Researcher: Which part of the target does the binder cover? The target is a DUF982 domain-containing protein from the Rhizobium/Agrobacterium group, and the binder is a 64-residue minibinder.
Target sequence: MERDNLHIFSPVIISLGDANPDRTISSVEEAAEELLTEWPIDDGDRYYEAVKACLDCITSNADPDFARTAFVQAAEEAGMSIKGDIFRHL
Starting binder sequence: SLRKYNKEAYEKFKNLSKEEIIKIAEESGDEEAVETLKKIAEKSGPPMLILYLGLKAYEKEKAQ

Modeller: It covers a mostly helical surface with a greasy centre, where the target's A32, L35, L36, V51, C54, L55 and I58 lie. Around that centre are more polar features: the target's E29, Y47 and Y48, the acidic loop residues D42 and D43, and T59 and N61 at another edge. The binder's helix 1 reaches L36, Y47 and the acidic loop. Its helix 3 sits by I58 and T59, and its helix 4 lies over the greasy centre. The structures and rankings here all come from a prediction model; no experiment has tested them.

Researcher: Start with K12R, on the binder's helix 1. K12 has no steady contact with the target. What does the variant do?

Modeller: It ranks level with the starting design, which stays the best design so far. R12 has no steady target contact either. The mutation keeps the positive charge at a position that doesn't take part in the interface, so a flat result is unsurprising.

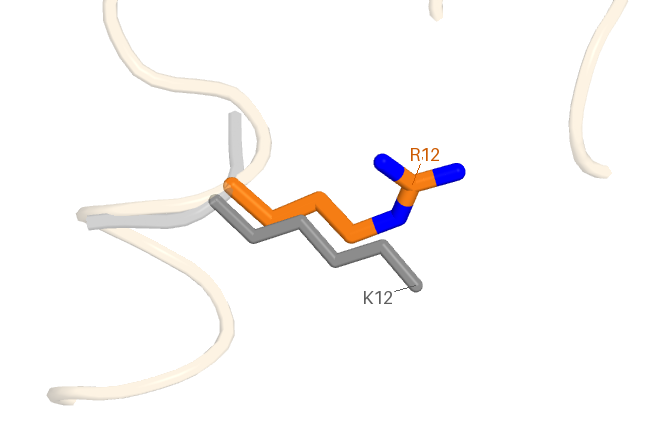
K12R on the binder, with the old side chain in gray and the new one in orange; no target residue (blue) is close enough to be drawn. Only one of the repeated predictions is pictured each time, with dashes for its possible hydrogen bonds; the discussion ignores those that don't recur across predictions.

Researcher: Next is P47I, at the start of helix 4. P47 only grazes the target's E29, E33 and L36.

Modeller: Predicted affinity is essentially unchanged, and the starting design is kept. I47 makes firmer contact with the target's A32, E33 and L36, while the binder's M48 adds A32 and its L51 adds L55. The contacts don't show why this extra packing brings no gain.

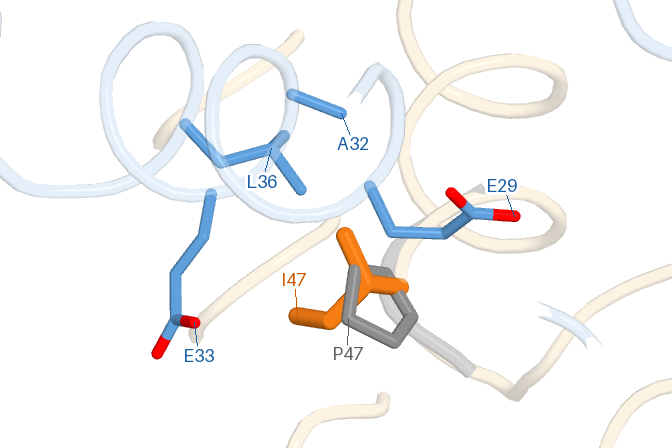
P47I on the binder, with the target's E29, A32, E33 and L36.

Researcher: Now a pair: I40V on helix 3 with L51Y on helix 4. I40 packs against the target's I58 and T59, and L51 against A32, L36 and V51.

Modeller: The variant ranks far lower, so the starting design stays. V40 keeps only a light touch on T59. Y51 gains contacts with L35 and L55 and a hydrogen bond to the backbone of V51, yet M48 loses V28 and C54. A bulkier, more polar residue may displace its neighbours here, but the two mutations can't be separated.

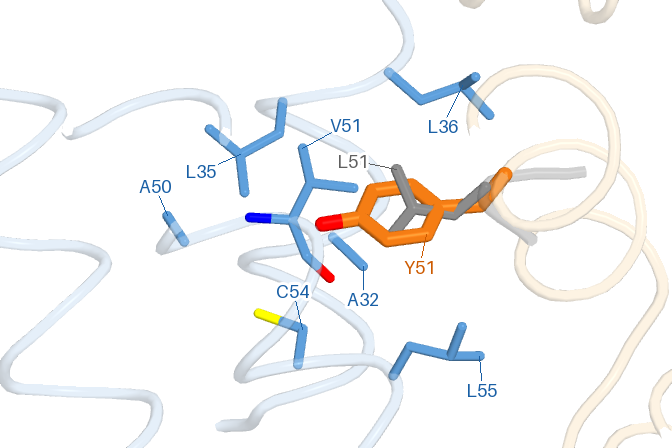
L51Y on the binder, with the target's A32, L35, L36, A50, V51, C54 and L55.

Researcher: Back to helix 1 with N6Q. N6 packs on the target's L36 and hydrogen-bonds to Y47.

Modeller: The variant is predicted to bind about as well as the starting design, which remains the reference. Q6 loses the hydrogen bond but packs on both L36 and Y47. One polar amide replaces another, and the small trade in contacts appears to cancel out.

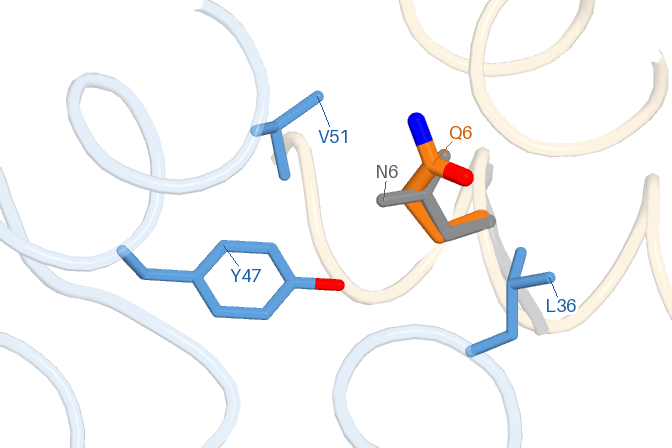
N6Q on the binder, with the target's L36, Y47 and V51.

Researcher: Another pair: S44N, in the loop before helix 4, and L51A. S44 hydrogen-bonds to the target's E29 and packs on I58, while L51 fills the space by A32, L36 and V51.

Modeller: Predicted affinity decreases, and the starting design is kept. N44 merely brushes E29 and I58, and A51 has only slight contact with L36 and L55. The binder's K43 also loses its packing on I58 and its hydrogen bond to N61. Alanine's small side chain probably leaves the greasy centre underfilled, though S44N may share the blame.

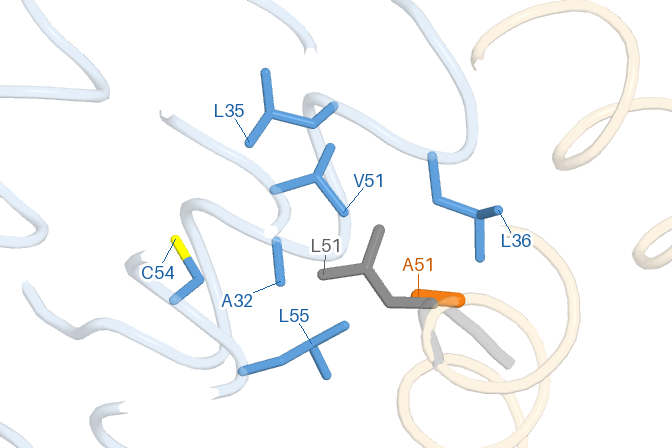
L51A on the binder, with the target's A32, L35, L36, V51, C54 and L55.

Researcher: Position 6 again, this time N6W. As before, N6 has L36 and the hydrogen bond to Y47.

Modeller: This variant ranks higher and becomes the best design so far, so W6 is carried forward. W6 packs on the target's L36, Y47 and V51. The binder's L2 also shifts: it gives up Y48 and V51, packs on D43, and its backbone now hydrogen-bonds to D42 and D43. A large aromatic side chain probably suits this spot because it can cover greasy L36 and V51 along with aromatic Y47.

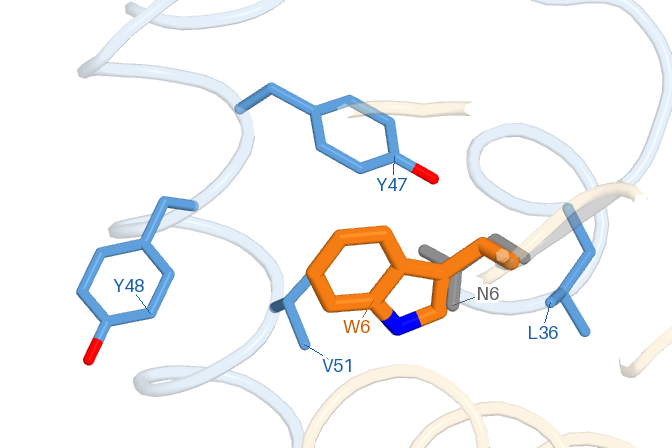
N6W on the binder, with the target's L36, Y47, Y48 and V51.

Researcher: With W6 in place, take E59Q, late in helix 4. E59 hydrogen-bonds to the target's Y48.

Modeller: Predicted affinity hardly moves, and the W6 design remains the best. Q59 only skims Y48, without the hydrogen bond. That contact therefore seems to contribute little to the ranking.

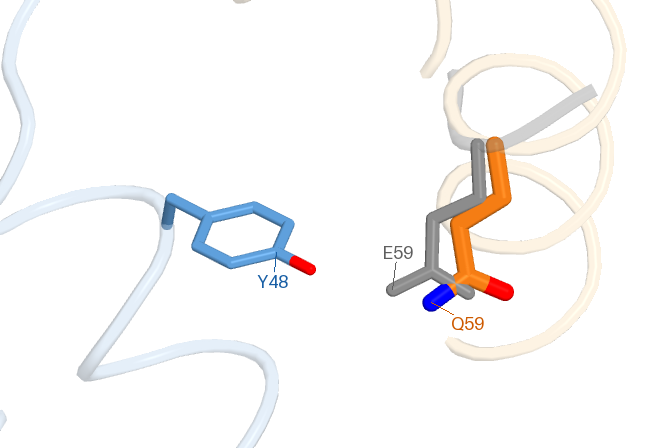
E59Q on the binder, with the target's Y48.

Researcher: Then K43R on helix 3, together with P46T at the start of helix 4. K43 packs on the target's I58 and hydrogen-bonds to the I58 backbone and to N61. P46 has no steady target contact.

Modeller: Predicted affinity increases, and the variant is the new best design so far, now carrying W6, R43 and T46. R43 keeps its I58 contacts and hydrogen-bonds to the backbones of both I58 and T59, but not to N61. T46 still has no steady contact. Arginine can form several hydrogen bonds at once, which may help, but nothing here separates its effect from that of P46T.

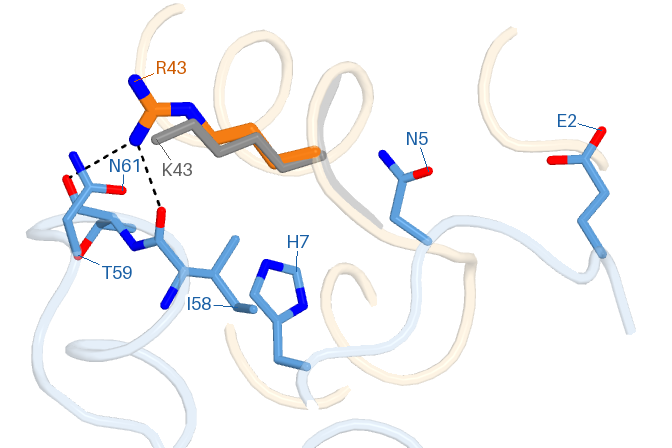
K43R on the binder, with the target's E2, N5, H7, I58, T59 and N61.

Researcher: On that background, Y10F on helix 1 is paired with L51F. Y10 packs on the target's L36 and T37, and L51 is still on A32, L36 and V51.

Modeller: The variant ranks far lower, and the W6, R43, T46 design stays. F10 keeps both of its predecessor's contacts. F51 adds L35 and L55, but the binder's R3 loses its hydrogen bonds to the backbones of L35 and L36 and its packing on Y47. The larger ring at position 51 may disturb the surrounding fit, though Y10F can't be cleared.

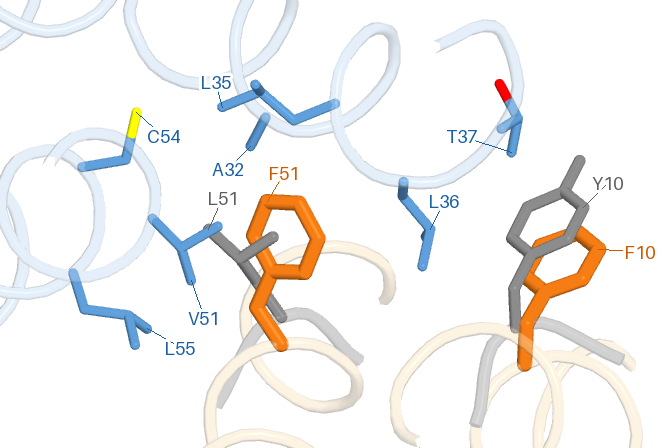
L51F and Y10F on the binder, with the target's A32, L35, L36, T37, V51, C54 and L55.

Researcher: What about K39Q on helix 3 with L51N? K39 packs on the target's T59 and hydrogen-bonds to its backbone; L51 has the same three partners as before.

Modeller: Predicted affinity decreases sharply, so the best design so far is unchanged. Q39 keeps both T59 contacts. N51 packs on L36 and hydrogen-bonds to the backbone of A32, but no longer packs on A32 or V51. A polar amide is probably a poor match for this greasy area, although the pairing leaves some doubt.

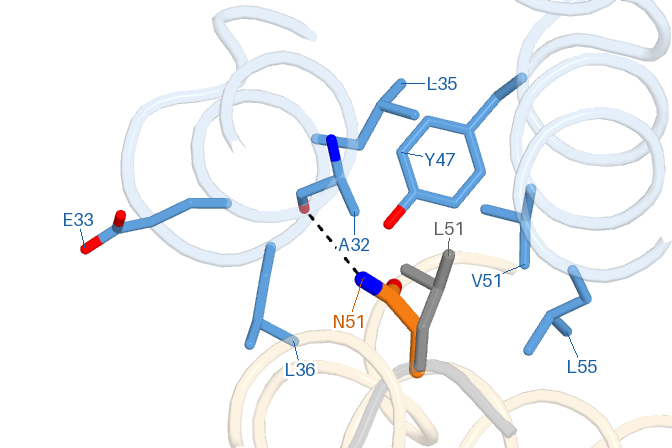
L51N on the binder, with the target's A32, E33, L35, L36, Y47, V51 and L55.

Researcher: Does P47I behave differently now that W6, R43 and T46 are present? P47 grazes the target's M1, E29, A32, E33 and L36.

Modeller: No, it again ranks about level, and the best design so far keeps P47. I47 packs on A32, E33 and L36, M48 gains E29, and L51 gains L55. As on the earlier background, more greasy contact here doesn't translate into a better ranking, and the contacts don't say why.

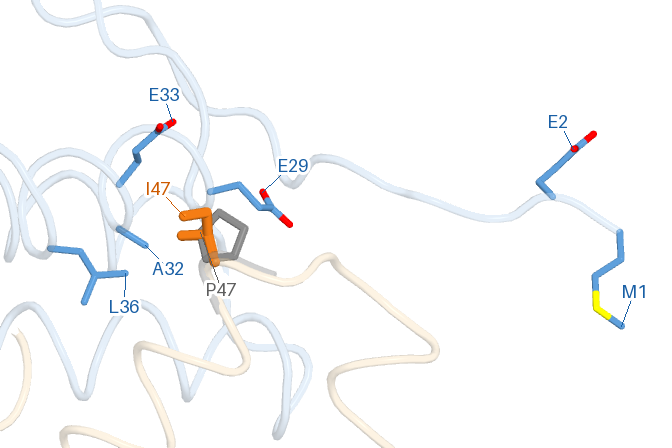
P47I on the binder, with the target's M1, E2, E29, A32, E33 and L36.

Researcher: Now L51W, with no companion mutation. L51 packs on the target's A32, L36 and V51.

Modeller: The variant falls far below the best design so far, which is retained. W51 holds all three contacts and adds C54. Meanwhile the binder's L2 loses its backbone hydrogen bonds to D42 and D43 and its packing on D43. Tryptophan is much larger than leucine, so it may fit only by pushing other parts of the interface out of place.

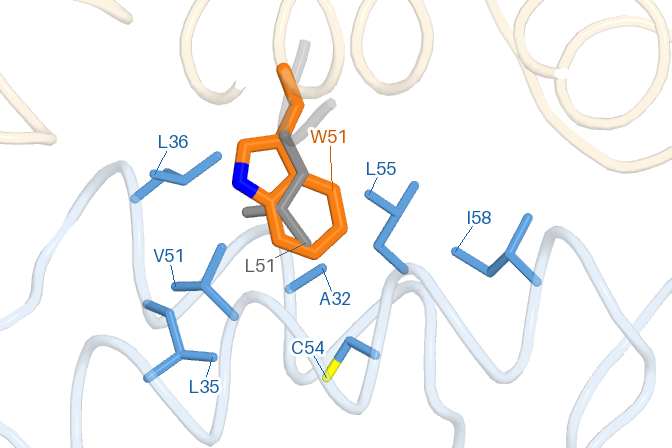
L51W on the binder, with the target's A32, L35, L36, V51, C54, L55 and I58.

Researcher: Further along helix 4, Y52F is combined with Y58Q. Y52 packs on the target's L55, and Y58 on Y48.

Modeller: Predicted affinity drops by a large margin, and both tyrosines stay in the best design so far. F52 still packs on L55. Q58 still packs on Y48 and even gains a hydrogen bond to it. The visible loss is elsewhere: L2 no longer packs on D43 or Y47, and its backbone hydrogen bond to D43 is gone. The direct contacts don't explain the fall, and neither mutation can be singled out.

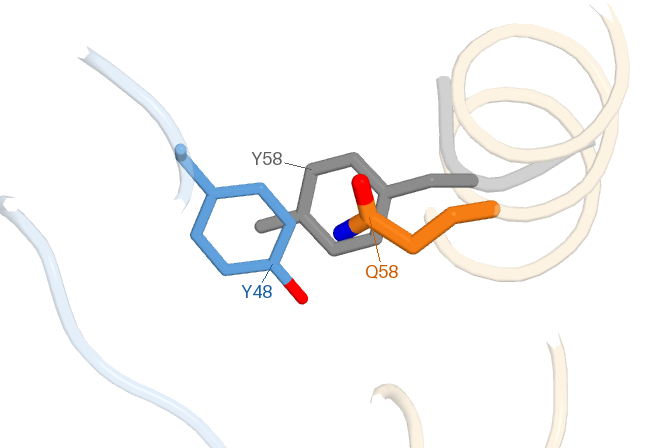
Y58Q on the binder, with the target's Y48.

Researcher: L51V is a gentler change at position 51, and it comes alone. The old contacts are again the target's A32, L36 and V51.

Modeller: Even so, it ranks far lower, and L51 is kept. V51 on the binder packs on the target's L36 and L55, but not on A32 or V51. The binder's R3 loses its hydrogen bonds to the backbones of L35 and L36, and its K7 loses a salt bridge with D42. Valine is greasy but smaller, so it probably fills the space less well.

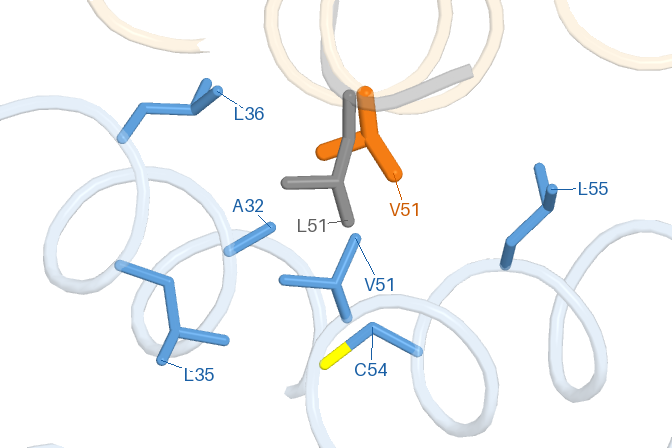
L51V on the binder, with the target's A32, L35, L36, V51, C54 and L55.

Researcher: Position 6 can be checked in reverse with W6Q. W6 packs on the target's L36, Y47 and V51.

Modeller: Predicted affinity decreases, so W6 stays. Q6 keeps L36 and Y47 but loses V51. L2 moves back to Y48 and V51, giving up its packing on D43 and its backbone hydrogen bonds to D42 and D43. This fits the idea that a broad aromatic side chain serves this spot better than a smaller polar one.

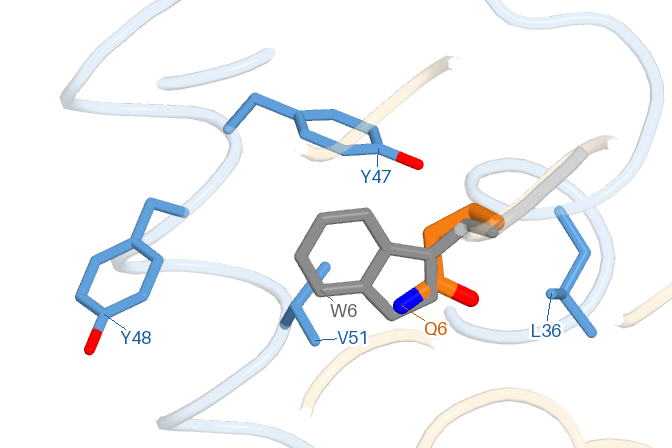
W6Q on the binder, with the target's L36, Y47, Y48 and V51.

Researcher: In the loop before helix 4, S44V is tried alone. S44 hydrogen-bonds to the target's E29 and packs on E29 and I58.

Modeller: The variant ranks far lower, leaving the best design so far as it is. V44 packs on I58 only. R43 also loses its hydrogen bond to the T59 backbone, and L2 its packing on D43 and G44. Valine can't hydrogen-bond through its side chain, so E29 is left without its polar partner, a likely part of the cause.

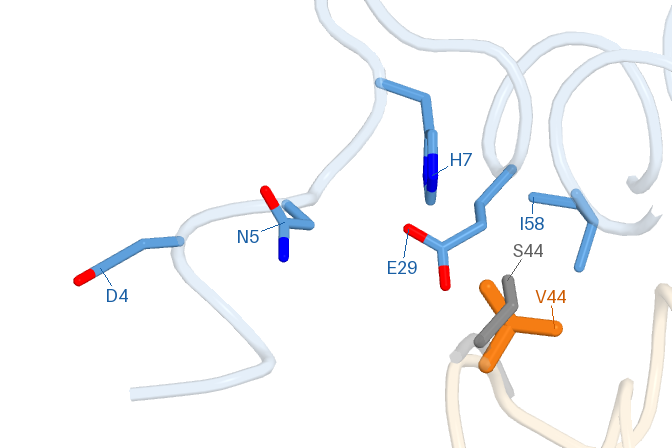
S44V on the binder, with the target's D4, N5, H7, E29 and I58.

Researcher: And S44Y with Y52W? S44 has the same E29 and I58 contacts, and Y52 packs on the target's L55.

Modeller: This pair also ranks far lower, and the best design so far stands. Y44 keeps the hydrogen bond to E29 and the packing on E29 and I58, and W52 still packs on L55. L2, however, loses its contacts with D43 and G44. Both new side chains are bulkier and may strain the fit, but the direct contacts don't settle it, nor do they show which one matters more.

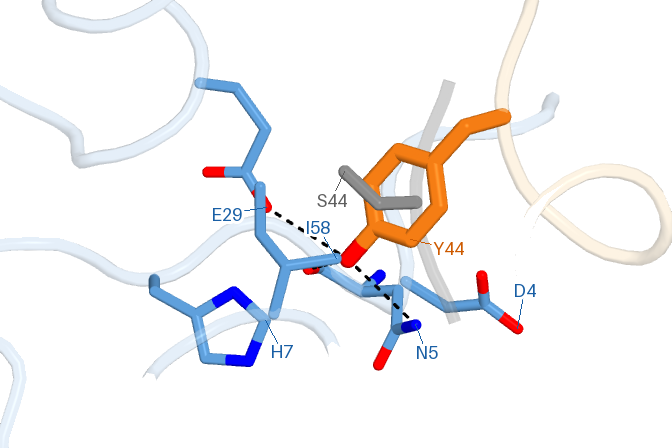
S44Y on the binder, with the target's D4, N5, H7, E29 and I58.

Researcher: Which design comes out on top overall?

Modeller: The one carrying N6W, K43R and P46T. It ranks far higher than the starting design, and its interface is predicted with confidence.
Final binder sequence: SLRKYWKEAYEKFKNLSKEEIIKIAEESGDEEAVETLKKIAERSGTPMLILYLGLKAYEKEKAQ

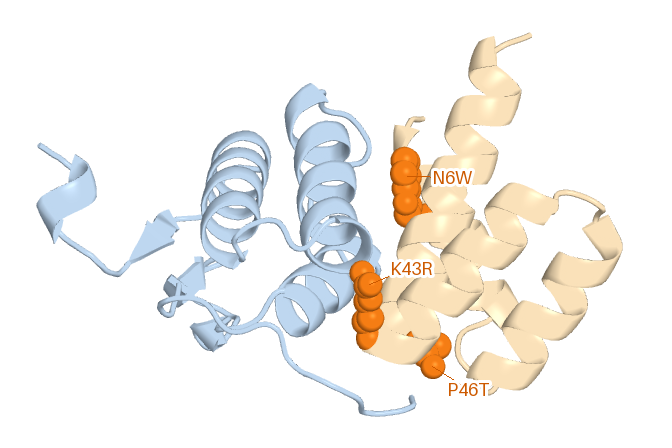
The whole final complex, with the target in pale blue, the binder in pale orange, and the side chains that differ from the start as orange spheres.

Researcher: So what does this target want from a binder?

Modeller: The predictions favor leucine at binder position 51, over the target's A32, L36 and V51. Valine and tryptophan each rank far lower alone, and the alanine, asparagine, phenylalanine and tyrosine variants also fall, though each of those has a companion mutation. Extra contacts don't rescue the larger residues, so matching the size of the space seems to matter more than filling it harder.

At position 6, they favor a large aromatic side chain against L36, Y47 and V51; asparagine and glutamine both rank lower than tryptophan. At position 44, they favor a small polar residue that can hydrogen-bond to E29. Valine alone is strongly disfavored, while the asparagine and tyrosine results are clouded by their partners.

At position 43, a positively charged residue suits the backbones of I58 and T59. Arginine looks promising, but its gain came together with P46T. Y52 and Y58 are best left alone for now, since the pairs that change them rank far lower without revealing which residue is responsible.

Positions 12, 47 and 59 tolerate the mutations tried, so they offer more freedom. What to avoid is resizing L51, putting a purely greasy residue at 44, or judging a mutation by its new contacts alone: several variants gain contacts and still lose predicted affinity.